The starting design was an antibody Fv modelled against the molybdopterin synthase sulfur carrier subunit of a Thermoprotei archaeon, with its heavy chain (HC) and light chain (LC) loops gathered around two helical stretches of the target. All the structures and binding effects here came from computation, and none were measured.

Target: MILKLVFVGGLRRVFGGGIEIKLGKKMKLRDLIEVLVKKNHRLAEVLDTNGPKPGYLLFINDVDYQVLSGMDTEIDDDDVLTLVPVNHGG

Starting design: VH: EVKLEESGGGLVQPGGSMKLSCVASGFDDDPPYSNWVRQSPEKGLEWVAEIENRTFNGGTHYAESVKGRFTISRDDSKSSVYLQMNNLRPEDTGIYYCTRLDDVGEYYWGQGTLVTVSA VL: DIVLTQSPASLAVSLGQRATISCRASESLELDGLIAINWFQQKPGQPPKLLIYSASYLDSGVPARFSGSGSGTDFSLNIHPMEEDDIAMYFCQQLVNPPITFGGGTKLEIK

Predicted complex (target, then binder):
């Protein structure tokens, strides 16, 4: 029903545990990132139009986006995105 | 217009109890984090407690000085955060602010409510 | 606990000049690729207001004369040119882990 972007590790301290967004339509990951950063400018620290910035992994429904269709992966309202720091402790 | 509005402060004797409320308005979503922060001339700004959104498996944390005496809670159906304060001490005196991080990355403070603990 | 030490405690700056406020942390504020420090402004009788997040990013609506810098344990807030509207208390805050802590504050005045 609602897209979720989940933050892990130290990202939780800066961004909180996650963001819920109602998309209303399917869109490609590259377009979604643009929507996310426009909604929350602080996300530009970890995401840009090329995907997660160096040092972060992005999972869509527990699958690395690069195993799917990369930046062309289609995202819809029931999907769960997870942003993970590469050196996440714990 | 978005705002946070604290209430429930006042004068209380040492050992007493008080419950603070913070009502949020104008926000579209429940906050990832809500906090209570107090301010006094002697100690400046002092974080008191935090509560995370249950949707993302969050919990609560407390400053050591209030642990066991204060309880933070939230009622998202009322867009409210609470601070139950028991066994109050003179050093708990200060202006209590509720704060929140919203889903657009903005950090908000309420106007504060004064708590005075004095004989 | 992470201790934040602000200096100076009080600062008077002539209009149009540069004000520099320092915040030193007892441990690194680098957190999973981010810098977990905020700066707040508090005018008399008002709650604090966010100015700068993540050490150097201006919050929405904050004038460009404000800037932040630093990494690791050493951070600064700069105001240039100094204006009358900038008379306030300034606080740094770390978000690395609980207990969340604040600097002791810097009172900024016009010389």
């Amino acid at each position: 029903m609602i897209l979720k972007l989940v933050f892990v590790g130290g990202l939780r301290r800066v961004f909180g545990g996650g963001i819920e967004i109602k998309l209303g339509k399917k869109m490609k990951l590259r377009d979604l990132i643009e929507v996310l950063v426009k909604k929350n400018h602080r996300l530009a620290e970890v995401l840009d139009t090329n995907g997660p910035k160096p040092g972060y992994l992005l999972f869509i429904n527990d699958v690395d986006y690069q195993v799917l269709s990369g930046m062309d992966t289609e995202i819809d309202d029931d999907d769960v995105l997870t942003l993970v720091p590469v050196n996440h402790g714990g | 217009e978005v705002k946070l509005e604290e209430s429930g402060g006042g004068l209380v004797q040492p050992g007493g109890s008080m419950k603070l409320s913070c009502v949020a308005s104008g926000f579209d979503d429940d906050p990832p984090y809500s906090n209570w922060v107090r301010q006094s001339p002697e100690k400046g700004l002092e974080w008191v407690a935090e509560i995370e959104n249950r949707t993302f498996n969050g919990g609560t944390h407390y400053a050591e000085s209030v642990k066991g005496r204060f309880t933070i809670s939230r009622d998202d159906s009322k867009s409210s955060v609470y601070l139950q304060m028991n066994n109050l001490r003179p050093e708990d005196t200060g202006i209590y602010y509720c704060t929140r991080l919203d889903d657009v990355g903005e950090y908000y403070w309420g106007q504060g409510t004064l708590v005075t603990v004095s004989a | 606990d992470i201790v934040l030490t602000q200096s100076p405690a009080s600062l008077a700056v002539s209009l149009g000049q540069r004000a520099t406020i320092s915040c030193r942390a007892s441990e690194s504020l680098e957190l999973d690729g981010l810098i977990a420090i905020n700066w707040f402004q508090q005018k008399p009788g008002q709650p604090p207001k966010l100015l700068i997040y993540s050490a150097s990013y201006l919050d929405s609506g904050v004038p460009a004369r404000f800037s932040g810098s630093g990494s690791g344990t050493d951070f600064s807030l700069n105001i240039h040119p100094m204006e009358e509207d900038d008379i306030a208390m300034y606080f740094c805050q770390q978000l690395v882990n609980p207990p969340i802590t604040f600097g002791g504050g810097t009172k900024l005045e016009i010389k």

Numbering runs sequentially along each chain, not by an antibody scheme. HC Glu52 and Glu50 formed salt bridges with target Arg12 and Arg13, and HC Tyr33 lay against both arginines. HC Phe56 covered the neighbouring target loop and strand, while CDR-H3 reached target Lys39. LC Leu34 sat in a hydrophobic patch, and the region around CDR-L2 faced target Arg42 and Glu45. Each design was built on the best one so far, which I call the reference.

The first design was HC G58P + LC Y53I. HC Gly58 had only grazed target Arg12, and the framework residue LC Tyr53 had rested on target Arg42. Predicted binding after these mutations was far worse than that of the reference. Ile53 still met Arg42, but Pro58 made no lasting contact, and nearby HC Phe56 lost target Ile19 and Glu20. Proline may have distorted CDR-H2, though the loss of the tyrosine could also have contributed.

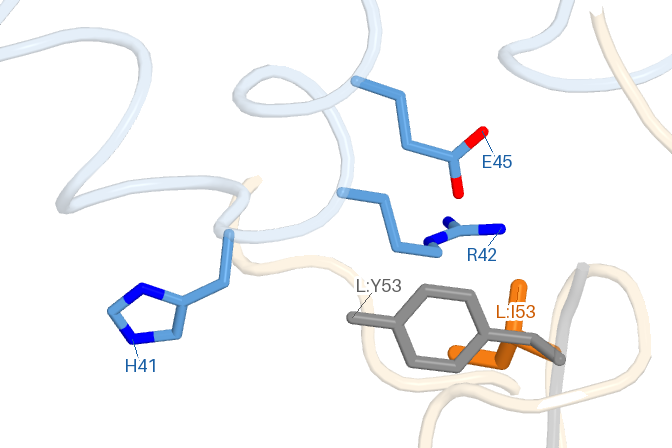
LC Y53I near target His41, Arg42 and Glu45, with the old side chain in gray, the new one in orange and target residues in blue. Only one of the repeated predictions is pictured each time, with dashes for its possible hydrogen bonds; the text counts only contacts that most of the models share.

In HC P32L + L101E, the proline had touched target Gly16 and the leucine target Phe15. Placed in the reference, the pair shifted computed binding unfavorably. HC Leu32 picked up Phe15, while Glu101 only brushed target Arg13 and formed no salt bridge. An unpaired carboxylate beside a hydrophobic patch is a plausible cost, since it gives up water for little return.

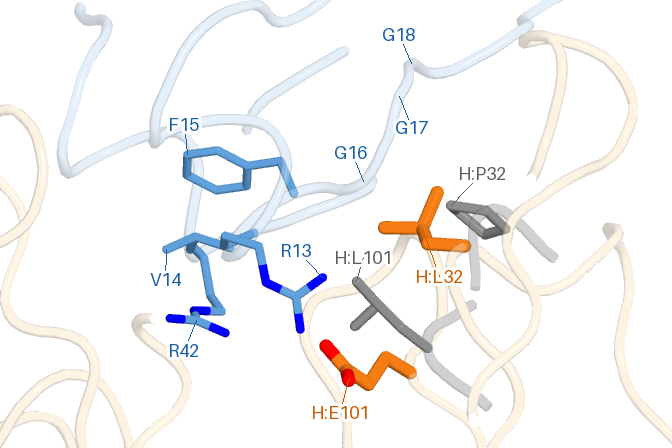
HC P32L + L101E with the target stretch from Arg13 to Gly18, and Arg42.

HC G105N replaced a CDR-H3 glycine that had been in faint contact with target Asn40 and Arg42. This design was predicted to bind more loosely. Asn105 lay against target Asn40, His41 and Arg42, but the backbone hydrogen bond from LC Leu95 to target Arg13 disappeared. Making room for the side chain may have nudged the whole Fv.

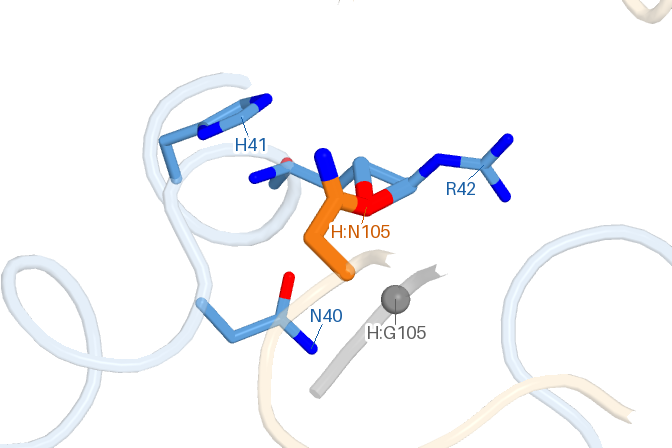
HC G105N beside target Asn40, His41 and Arg42.

Next came HC E50N + LC L34I. HC Glu50 had paired with target Arg13, and LC Leu34 had nestled among target Leu11, Val14, Phe15 and Glu45. Modelled binding was far worse than the reference's, and the complex had no reliable arrangement from which to read contacts. Asparagine cannot balance an arginine's charge, and isoleucine branches closer to the backbone than leucine, so either could have hurt.

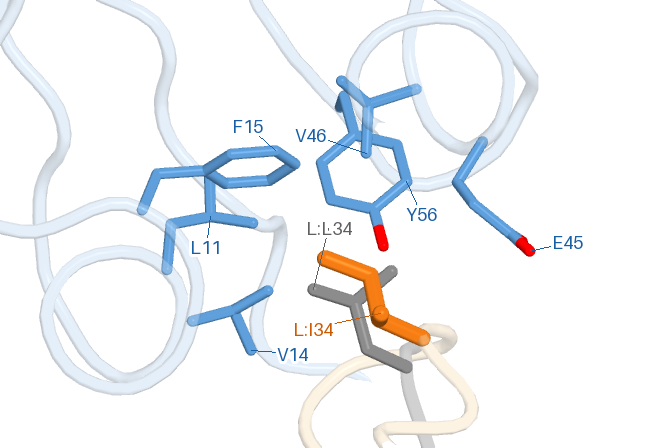
LC L34I with target Leu11, Val14, Phe15, Glu45, Val46 and Tyr56.

HC F56L + LC Y53K removed two aromatic rings. HC Phe56 had spread over target Val6 and Gly17 through Glu20, with a backbone hydrogen bond to Arg12, and LC Tyr53 had leaned on target Arg42. The mutations moved predicted binding in the wrong direction. Leu56 touched only Arg12, and Lys53 put a positive charge next to Arg42. Lost coverage and charge repulsion were both likely penalties.

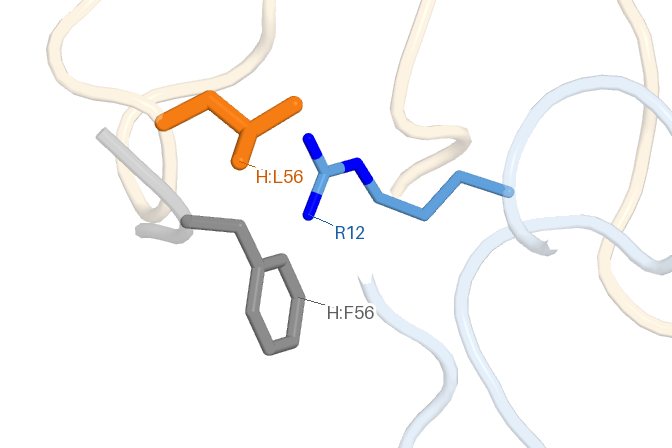
HC F56L near target Arg12, with the old binder superimposed on the new pose.

HC E52Q + LC Y53W changed the glutamate paired with target Arg12, along with the same tyrosine on target Arg42. The result was expected to bind far more loosely, and it could not be placed on the target with any certainty. Glutamine keeps glutamate's shape without its charge, so I would suspect the missing salt bridge, although tryptophan's bulk was not tested separately.

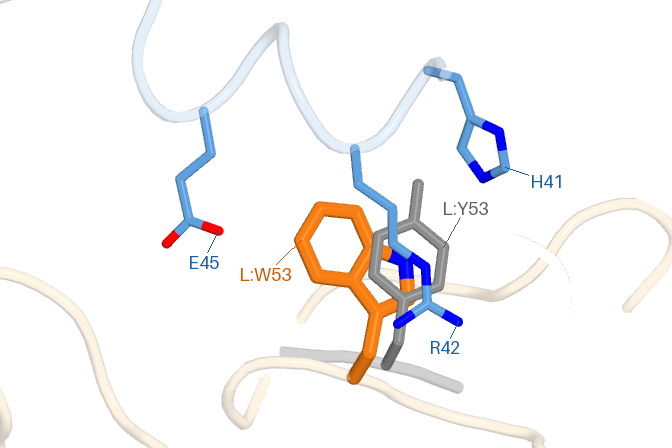
LC Y53W with target His41, Arg42 and Glu45.

For LC L31E + Y57K, the leucine had contacted target Gly10 and Arg13, and the tyrosine target Glu45. Computed binding fell below that of the reference. LC Lys57 did form a salt bridge with Glu45, but Glu31 left Arg13 and only skimmed target Gly10 and Gly90. LC Leu95 also lost its bond to Arg13. An exposed ion pair probably did not repay the lost packing.

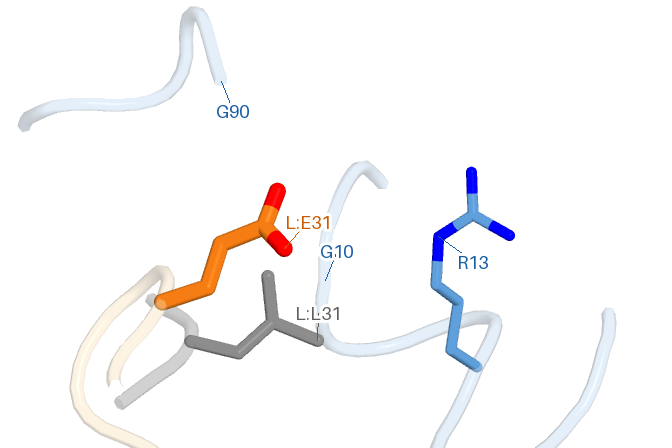
LC L31E with target Gly10, Arg13 and Gly90.

LC G33A added a methyl group to a CDR-L1 residue that had scarcely reached target Tyr56. In the reference, it caused a large unfavorable shift in predicted binding, leaving no dependable model of the complex. So faint a contact does not explain that. Glycine may allow a tight fit or a backbone turn that positions its neighbours, LC Asp32 and Leu34.

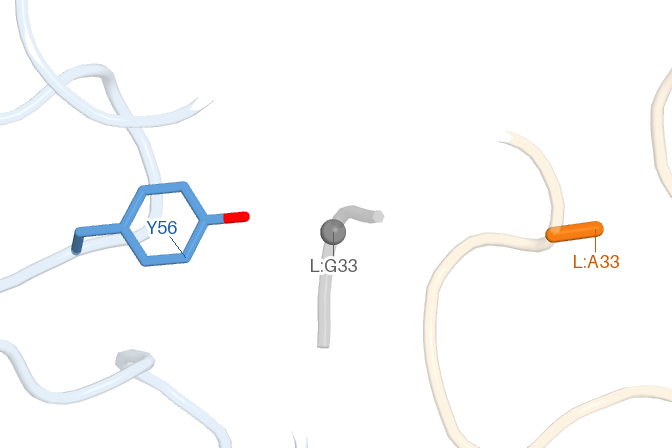
LC G33A near target Tyr56, with the variant superimposed on the earlier design's pose.

LC Y53L + Y57W swapped the tyrosines lying on target Arg42 and Glu45, respectively. The design was modelled as a looser binder. Both contacts survived, and Trp57 also reached target His41. However, LC Ser54 switched its hydrogen bond from Glu45 to Arg42, and LC Leu95 let go of target Arg13, suggesting that the light chain had settled differently.

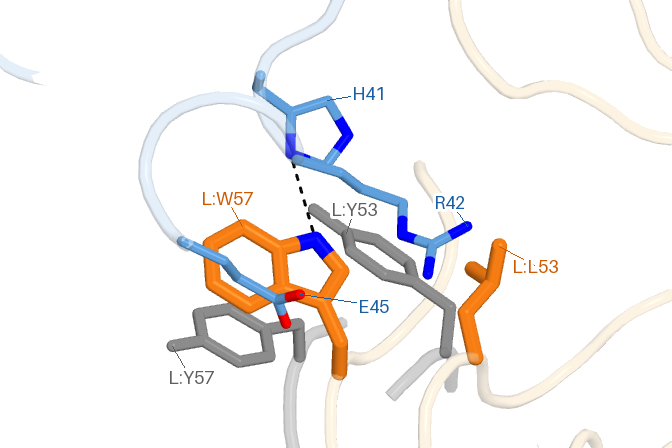
LC Y53L + Y57W facing target His41, Arg42 and Glu45.

LC S54H enlarged the serine that had hydrogen-bonded to target Glu45. Binding after this mutation was predicted to be worse than the reference's. His54 kept the bond and added packing on target Val14 and Glu45, and LC Asp59 gained a salt bridge with target Arg42. Yet HC Leu101 lost target Phe15, and the LC Leu95 bond to Arg13 went again. The ring may have displaced more than it contributed.

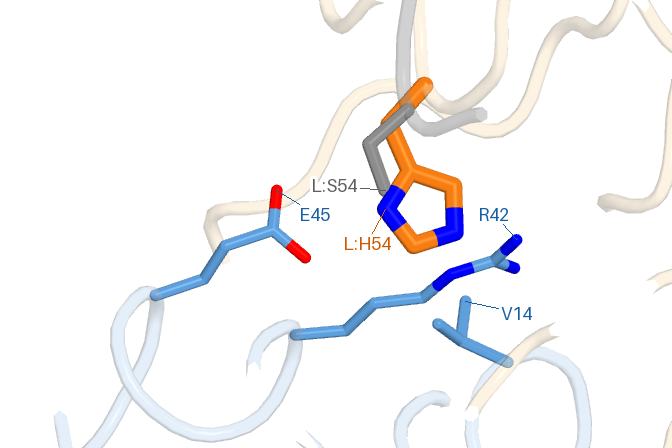
LC S54H with target Val14, Arg42 and Glu45.

LC L95F altered the CDR-L3 residue whose contact had been that backbone hydrogen bond to target Arg13. It shifted computed binding favorably, and the design became the reference. Phe95 kept the bond and laid its side chain against target Arg13 and Val14, while LC Leu34 reached target Val46. HC Pro32 and Leu101 loosened their contacts, but the ring apparently filled space that leucine had left unused.

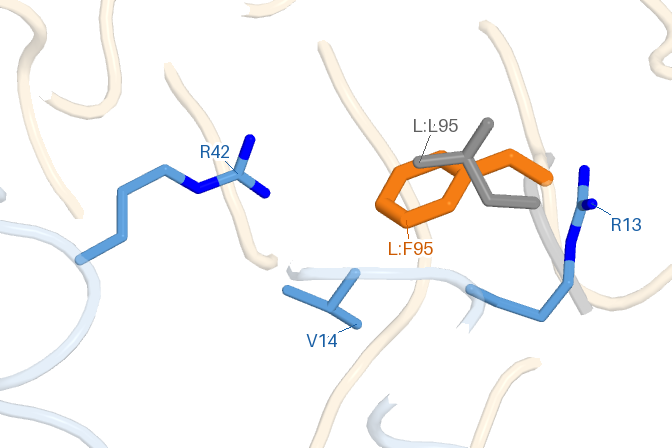
LC L95F with target Arg13, Val14 and Arg42.

On that background came HC P32I + R54G. HC Pro32 by then only grazed target Phe15 and Gly16, and HC Arg54 had no consistent partner. The design was predicted to bind more tightly, so both mutations were carried forward. Ile32 packed against Phe15, Gly54 stayed off the target, and a few contacts elsewhere dropped away. Leucine at 32 had also reached Phe15 in a design that fared worse, so that contact alone guaranteed nothing. Removing a positive charge from the loop facing target Arg12 may also have helped.

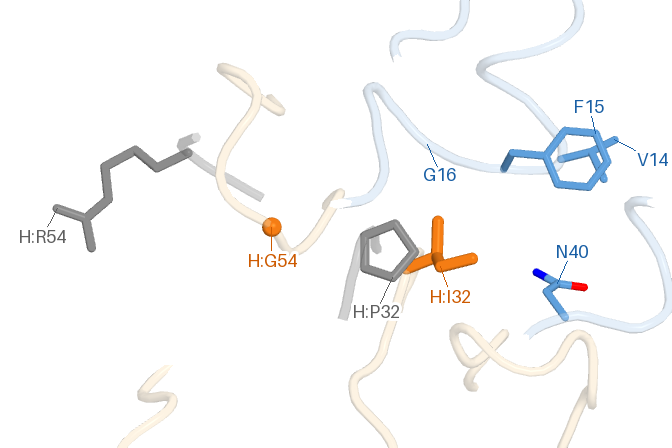
HC P32I + R54G with target Val14, Phe15, Gly16 and Asn40.

HC D103E lengthened an aspartate that had a salt bridge to target Lys39 and a backbone hydrogen bond to target Asn40. Predicted binding was on par with the reference, which stayed unchanged. Glu103 made the same interactions, presumably because a flexible lysine can meet either acid.

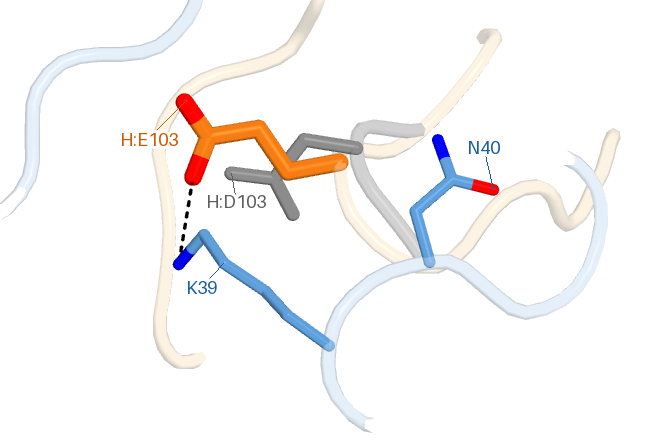
HC D103E beside target Lys39 and Asn40.

In HC F56Y + LC D32S, the phenylalanine had covered target Gly17, Gly18 and Glu20, its backbone bonded to Arg12. The aspartate had packed on target Gly10 and Pro85 and hydrogen-bonded to the Gly10 backbone and, through its own backbone, to target Tyr56. The pair shifted modelled binding sharply for the worse, and no trustworthy placement emerged. Serine may have been too short to reach Gly10, or the added hydroxyl at HC 56 may have fitted poorly.

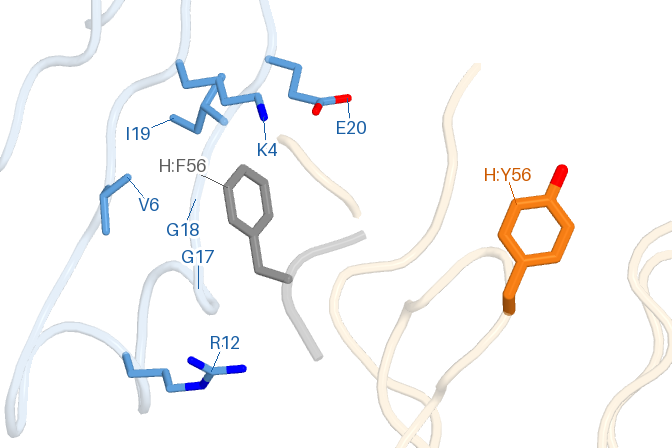
HC F56Y, superimposed on the earlier design's pose, with target Lys4, Val6, Arg12 and Gly17 through Glu20.

HC F56L + G105A changed that same phenylalanine and the glycine lightly touching target Asn40, His41 and Arg42. This design was expected to bind far more loosely than the reference. Leu56 kept Gly17 and Gly18 but lost Glu20 and the bond to Arg12, and Ala105 pressed on Arg42. Both echoed earlier results: leucine covered less of the target than the flat ring, and position 105 seemed to have little room for a side chain.

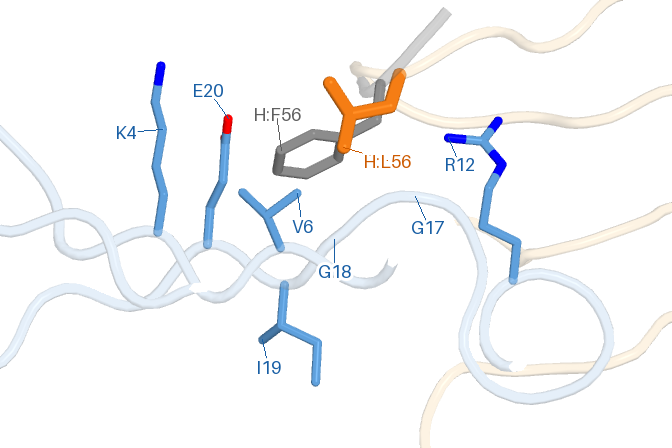
HC F56L with target Lys4, Val6, Arg12 and Gly17 through Glu20.

HC V104S + LC P98Y replaced a valine whose backbone had hydrogen-bonded to target His41 and a proline that had rested on target Arg13. Computed binding was better than that of the reference, and both mutations were kept. Ser104 bonded to His41 backbone to backbone, and Tyr98 both packed against Arg13 and hydrogen-bonded to it. HC Tyr33 also regained a hydrogen bond to Arg13. Enclosing the arginine more fully was a likely benefit, though the smaller serine may have helped CDR-H3 settle too.

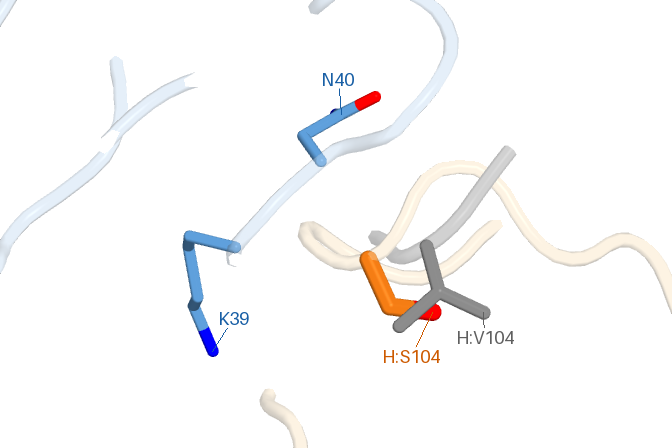
HC V104S near target Lys39 and Asn40.

That design was the best overall, carrying HC P32I + R54G + V104S and LC L95F + P98Y. Its predicted binding was far better than the start's, and its interface was modelled with confidence.

Final design: VH: EVKLEESGGGLVQPGGSMKLSCVASGFDDDPIYSNWVRQSPEKGLEWVAEIENGTFNGGTHYAESVKGRFTISRDDSKSSVYLQMNNLRPEDTGIYYCTRLDDSGEYYWGQGTLVTVSA VL: DIVLTQSPASLAVSLGQRATISCRASESLELDGLIAINWFQQKPGQPPKLLIYSASYLDSGVPARFSGSGSGTDFSLNIHPMEEDDIAMYFCQQFVNYPITFGGGTKLEIK

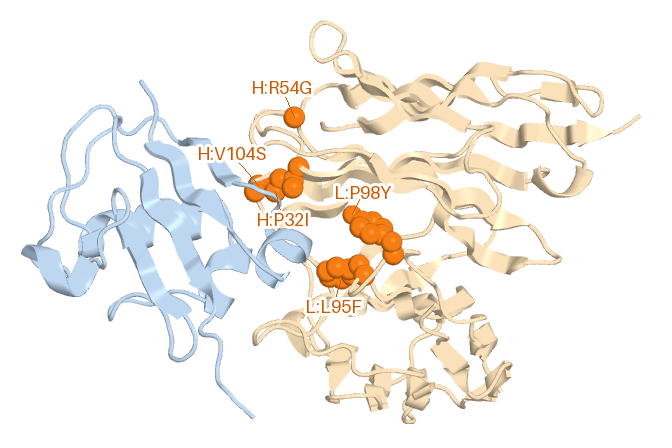
The final complex, with the target in pale blue, the binder in pale orange and side chains that differ from the start as orange spheres.

For this target, the predictions favored building around Arg12 and Arg13, with glutamates at HC 52 and 50 to pair with them and aromatics at HC 33, LC 95 and LC 98 to surround them. The hydrophobic patch at target Leu11, Val14 and Phe15 suited LC Leu34, LC Phe95 and HC Ile32, and the surface from Gly17 to Glu20 suited HC Phe56. Target Lys39 accepted either acid at HC 103, LC Asp32 held target Gly10, and target Glu45 did better with serine than histidine at LC 54.

The clearest things to avoid, judging from single mutations, were adding bulk at LC Gly33, HC Gly105 or LC Ser54. Paired mutations also argued, less directly, against neutralizing the two glutamates, replacing HC Phe56 or LC Tyr53, placing a positive charge beside target Arg42, or trading hydrophobic contacts for unpaired acids. Extra contacts alone were a poor guide, as several designs gained them while losing the LC 95 backbone bond to target Arg13 and were predicted to bind less well.